Researcher: The target is small ribosomal subunit protein bS20 from Kosmotoga olearia: MPNIKSAAKRVRQNKVRRLRNKSVRTRFRNVTKQLLKAIEINEEPEKVNELLRLSYSVLDKAAKKGVIHKRQASRRKSRLTAKVKAYLEARSAGSAQS

The starting design is a 67-residue minibinder: ESLYEEAKKMKDLSPALQEIIGIFFAFDIVLDSGATTEEEQEAAEEEAERLAEEAVAEAKRRLEESQ

In silico complex, binder last:
């Protein structure tokens, strides 16, 4: 009958992780909204890169807090960088006259 | 509200923006999953990426239908 003890331990661990996840999620959502808005209104590339760097900080802090594993943080940074970089290149090629 | 809902307010989603939204959407799902181990987080991320890709594809289909 270990299920009750295991379930209680799991509920408590999930509660702690949910609190950490909530804080990280709130920060991540705020950065995400800013980055998406900057891309939508074609903000200066320097501003877009600044927001990208801010997202790196959020992901790195999430990994340090144990909210996500280090590999997941690195994977997200790599994918996000690639997509933002592709956006900036496509933007420059398509709107070089403006 | 979800990042996907915020993105749907963006009337003209570029392909790059759609992919960036998918990355954020997948991350949000992983955070909500409650995954505790690296293996669980990797599995949750793979599933979240599939769901995000399906959600983006579904949104594109709906946009085409409304045109």

What is the site like?

Modeller: Every structure and outcome here is computed, with nothing measured in a lab. The binder's first helix lies against a hydrophobic stretch of the target that includes Phe28, Leu36 and Leu80. Acidic residues on its second helix reach the target's Arg71, Arg75, Arg76 and Arg79.

Researcher: What happens with M10R+I20D?

Modeller: It is predicted to bind worse. In the binder's first helix, Met10 touches target Leu36 and Glu40, while Ile20 rests on target Leu36, Lys83 and Val84. The variant cannot be placed reliably. Charge on this largely greasy patch is a plausible cause, though either swap could be responsible.

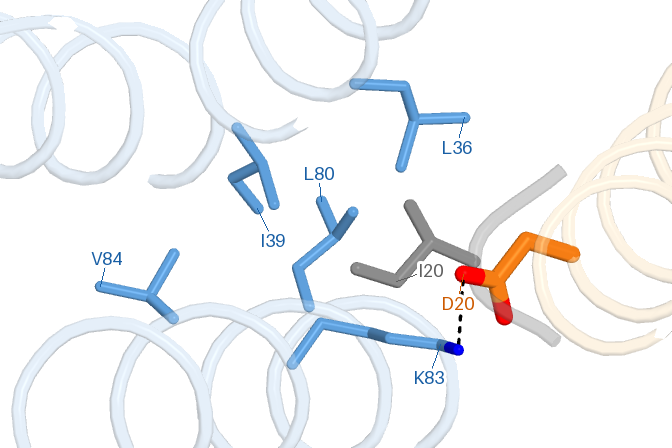
I20D near target Leu36, Lys83 and Val84, with the old side chain gray, the new one orange and target residues blue. In every panel, a dashed line is a polar contact in that particular model; the text counts only contacts that most of the models share.

Researcher: And F24L+D28E?

Modeller: Predicted binding is about the same, so neither swap is kept. Binder Leu24 retains target Phe28 and Thr32 but lacks the ring's reach to Leu35, Leu36 and Leu80. Binder Glu28 loses the salt bridges to target Arg25 and Arg29, though binder Glu6 picks up the latter, perhaps compensating.

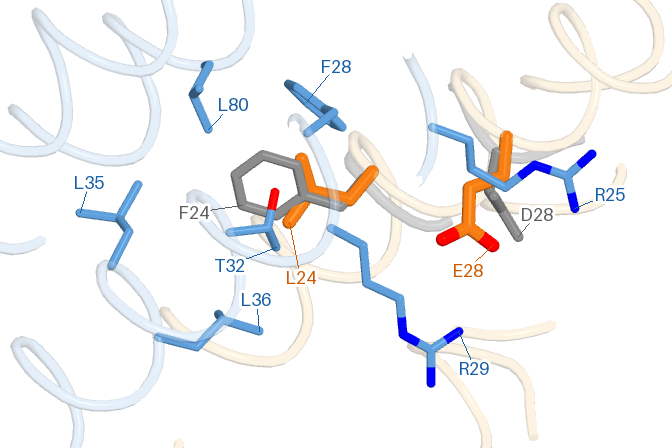
F24L+D28E with target Arg25, Phe28, Arg29 and Thr32.

Researcher: What about Q41E+E49D, in the second helix?

Modeller: The prediction hardly moves, and the starting design stays. Binder position 41 trades a hydrogen bond to target Val67's backbone for hydrogen bonds to His69. The shorter Asp49 still pairs with target Arg76 and Arg79 but lets go of Arg75.

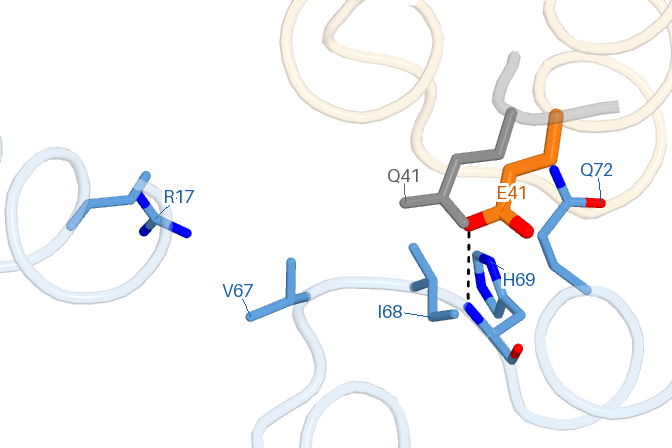
Q41E beside target Val67 and His69.

Researcher: How does I23D+T36E fare?

Modeller: This pair is predicted to bind slightly better and becomes the parent sequence, the base for further swaps. Where binder Ile23 leans on target Arg79 and Lys83, Asp23 forms salt bridges with both and with Arg76. In the binder's loop, Glu36 adds a salt bridge to threonine's contact with target Arg17, plus a backbone hydrogen bond to His69. Either acid may help on so basic a surface.

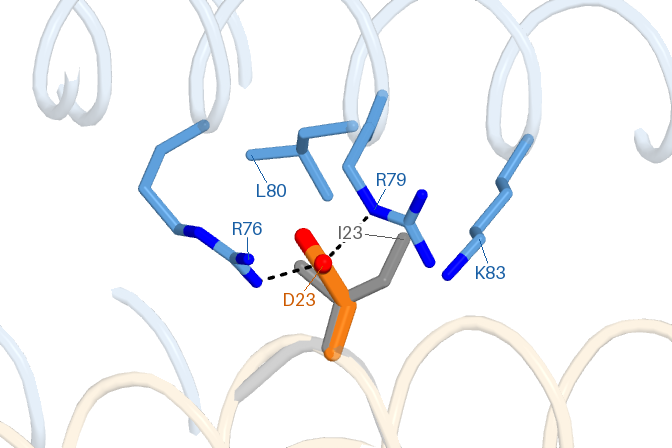
I23D among target Arg76, Arg79 and Lys83.

Researcher: What does L17Y+F27M do?

Modeller: It leaves predicted binding roughly level and is set aside. Binder Tyr17 keeps target Leu36 but loses Ile39. Binder Met27 meets the same target residues as the phenylalanine, Phe28, Leu59, Ile68 and Arg76, suggesting that a flexible hydrophobic chain can stand in for the ring.

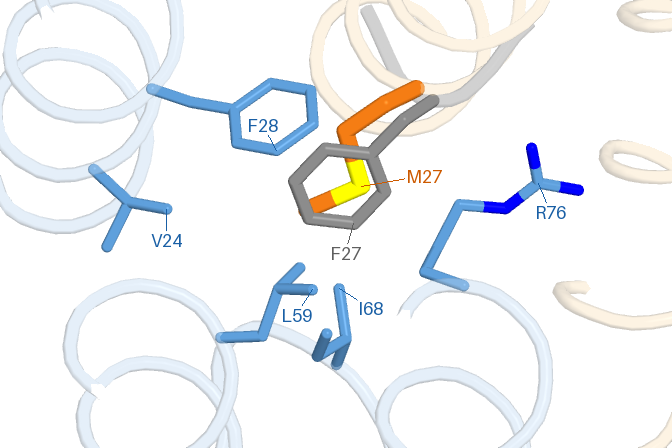
F27M against target Phe28, Leu59 and Ile68.

Researcher: And D23Q+A26W?

Modeller: That design is predicted to bind far better and takes over as the parent sequence. Binder Ala26 only grazes target Arg76, whereas Trp26 lies across Ile68, Gln72 and Arg76. Binder Gln23 gives up aspartate's salt bridges but sits against target Arg76 and hydrogen-bonds to its backbone. The large indole probably fills unused space, but the binder also shifts, and the swaps cannot be credited separately.

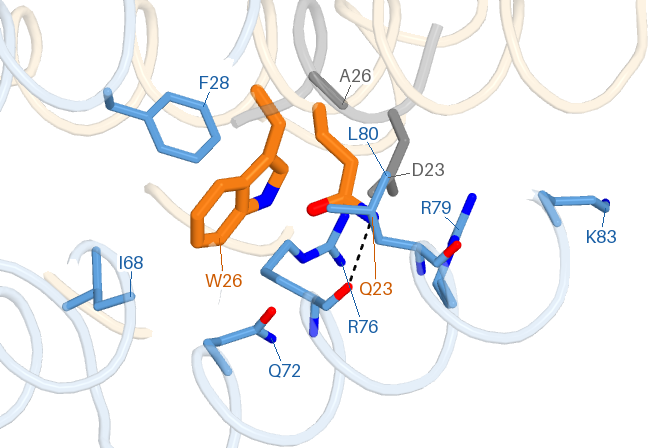
D23Q+A26W with target Ile68, Gln72 and Arg76.

Researcher: What comes of L3H+L17Y+F24I+F27M?

Modeller: It is predicted to bind slightly better, so all four enter the parent sequence. Binder Tyr17 trades target Ile39 for a hydrogen bond to Glu40. The other swaps shed contacts: His3 leaves target Lys33 and Leu36, Ile24 keeps target Thr32 without Arg29, and Met27 keeps target Val24, Phe28 and Ile68 without Ala62. The binder moves again, bringing its Leu13 onto target Tyr87, so the gain may reflect the overall fit.

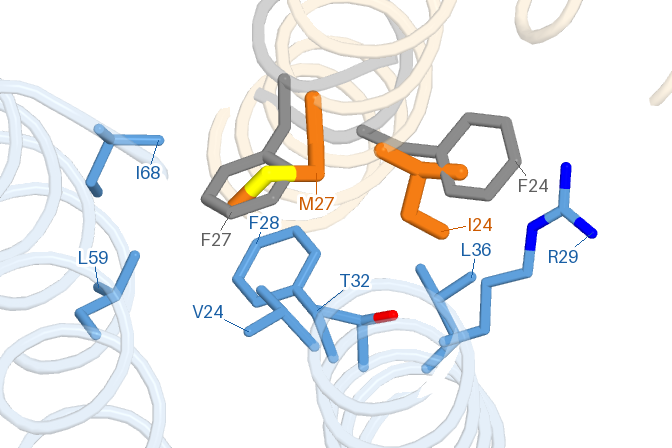
F24I+F27M near target Val24, Phe28, Thr32 and Ile68.

Researcher: How about M27Y+E49Y?

Modeller: The pair is predicted to bind far worse and is dropped. Binder Met27 occupies a hydrophobic spot by target Phe28, and binder Glu49 pairs with target Arg79. Tyrosine might crowd the first site and would remove the charge at the second, but there is no dependable bound arrangement to check.

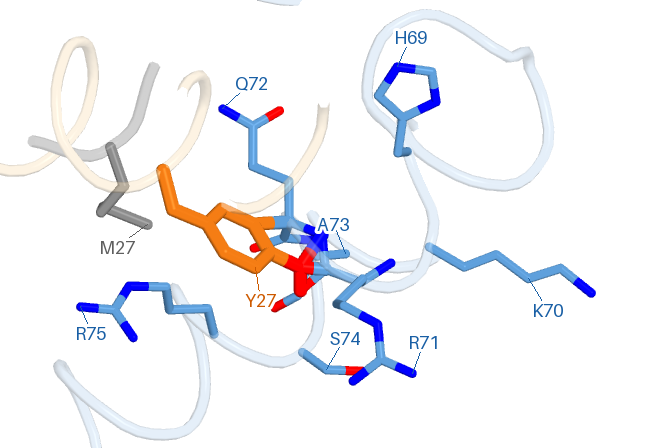
M27Y near target His69, Arg71 and Gln72, with the old binder overlaid on the new pose.

Researcher: What about Q23D+E42D?

Modeller: Predicted binding is far worse, so the parent sequence stands. Binder Asp23 regains salt bridges to target Arg76 and Arg79 but loses glutamine's contacts with Phe28 and Leu80. Shortening binder Glu42 exchanges target Gln72 and Arg75 for His69, and the binder shifts. Since Asp23 belongs to an earlier slight gain, any harm from it probably depends on its surroundings.

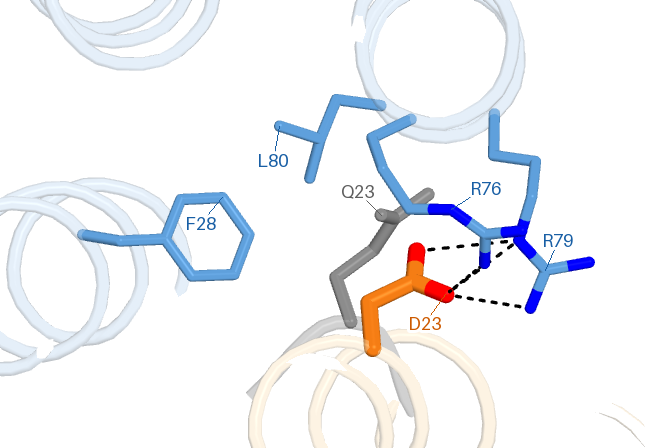
Q23D with target Phe28, Arg76, Arg79 and Leu80.

Researcher: And the round with W26R+G34Q?

Modeller: It is predicted to bind far worse and is discarded. No trustworthy placement emerges. Arginine in place of binder Trp26 would put positive charge beside target Arg76, while replacing Gly34 could strain the binder's loop, where it makes a backbone hydrogen bond to target Arg17. Both explanations are inferences.

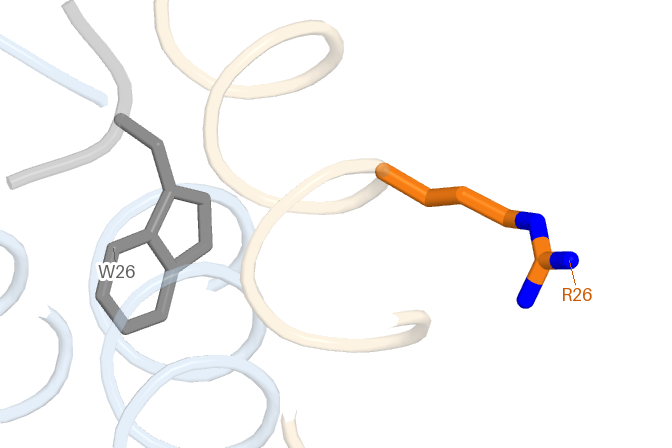
W26R, with the old binder overlaid on the new pose.

Researcher: What follows from D32Q+E36S?

Modeller: There is little predicted change, and neither is adopted. Binder position 32 loses its salt bridge to target Arg25, and position 36 its bridge to target Arg17. These pairs may be dispensable, or offset by new contacts such as binder Asp12 with target Ile39.

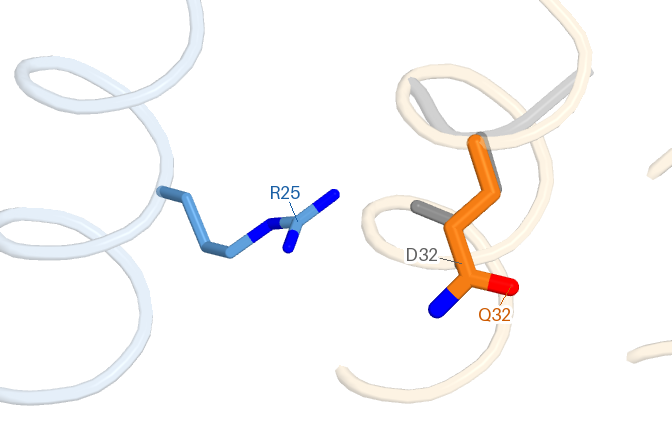
D32Q beside target Arg25.

Researcher: How does M10R+Y17R+E19Y+I21V turn out?

Modeller: This set is predicted to bind worse and is left behind. Binder Arg17 gains a salt bridge to target Glu40, but Tyr19 forfeits glutamate's bridges to target Arg79 and Lys83 while still touching both. Binder Val21 keeps target Leu36, and binder Arg10 finds no lasting partner. The lost charge pairs may matter, though the pose also changes and M10R appears in an earlier loss.

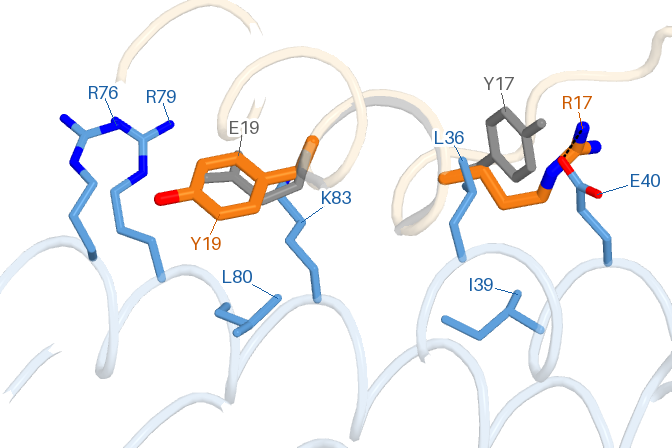
Y17R+E19Y with target Glu40, Arg79 and Lys83.

Researcher: And W26V+E42D?

Modeller: Far worse binding is predicted, so both are rejected. Binder Val26 reaches only target Arg76, abandoning Ile68 and Gln72. Binder Asp42 turns from target Gln72 and Arg75 to Arg71 as the pose shifts. Losing the indole is a likely cost, but E42D features in another large drop too.

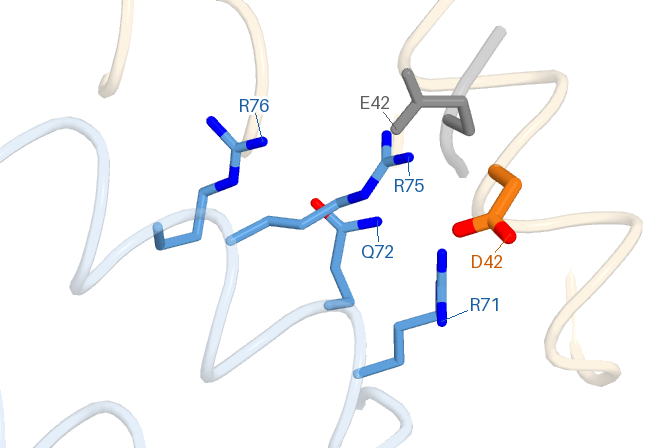
E42D near target Arg71, Gln72 and Arg75.

Researcher: What does D28Q+E42Q give?

Modeller: It is predicted to bind about as well as the parent sequence, which stays. Binder Gln28 touches target Arg25 without the former bridges to Arg25 and Arg29. Binder Gln42 leaves target Gln72 and Arg75 and merely brushes His69. New salt bridges, from binder Glu6 and Lys9 to target Lys33 and Glu40, may compensate. Lost Glu42 contacts alone therefore seem unlikely to explain the E42D rounds.

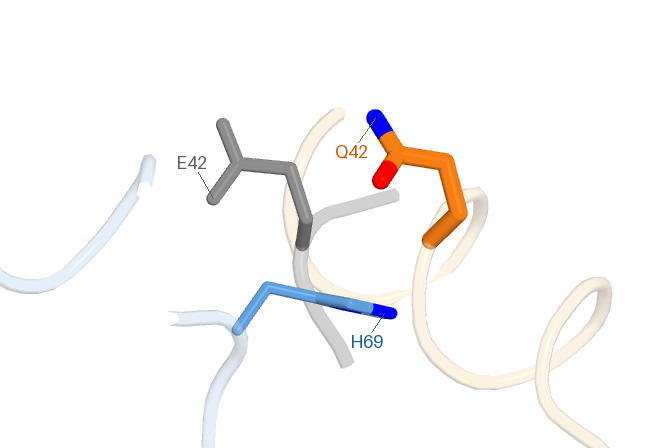
E42Q near target His69, with the old binder overlaid on the new pose.

Researcher: What about W26F+E36V?

Modeller: This variant is predicted to bind far worse and is not kept. It replaces the binder's indole over target Ile68, Gln72 and Arg76, and removes the acid facing target Arg17. Its position is too uncertain to read new contacts. Since the E36S round is neutral, suspicion falls on the smaller ring, although valine could also disturb the loop.

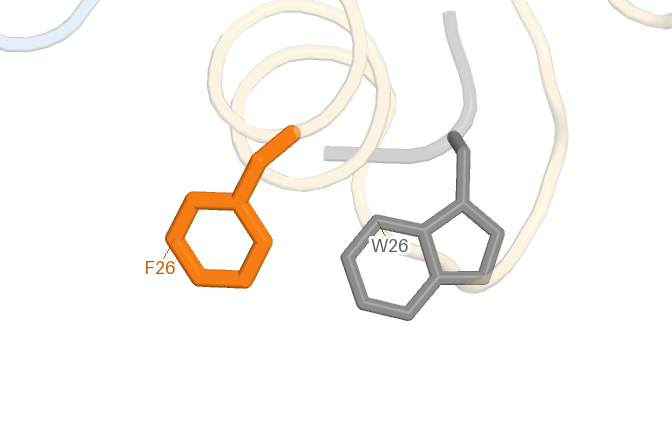
W26F, with the old binder overlaid on the new pose.

Researcher: Which design is best overall?

Modeller: The one carrying L3H+L17Y+I23Q+F24I+A26W+F27M+T36E: ESHYEEAKKMKDLSPAYQEIIGQIFWMDIVLDSGAETEEEQEAAEEEAERLAEEAVAEAKRRLEESQ

It is predicted to bind far better than the start, with moderate confidence in the modelled interface.

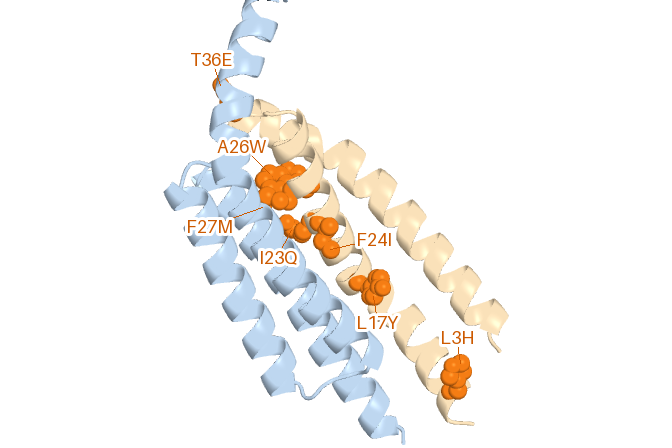
The whole final complex, with the target pale blue, the binder pale orange and side chains that differ from the start as orange spheres.

Researcher: So what does this target want from a binder?

Modeller: The predictions favor a hydrophobic helix face bordered by acids. Binder Ile20, Ile21 and Ile24 cover target Thr32, Leu35 and Leu36, with leucine or tyrosine at binder position 17. Methionine or phenylalanine at 27 suits target Phe28 and Ile68. The strongest signal is binder Trp26 with Gln23 around target Arg76: every round replacing either is predicted to bind far worse, though always alongside another swap.

Binder Glu19, Glu45 and Glu49 complement target Arg76, Arg79 and Lys83, while the charges at binder positions 28, 32, 36 and 42 appear more negotiable. With the caution that no swap appears alone, the predictions favor avoiding aspartate at binder positions 20 and 42, arginine at 10, tyrosine at 19, 27 and 49, and a smaller or positively charged side chain at 26.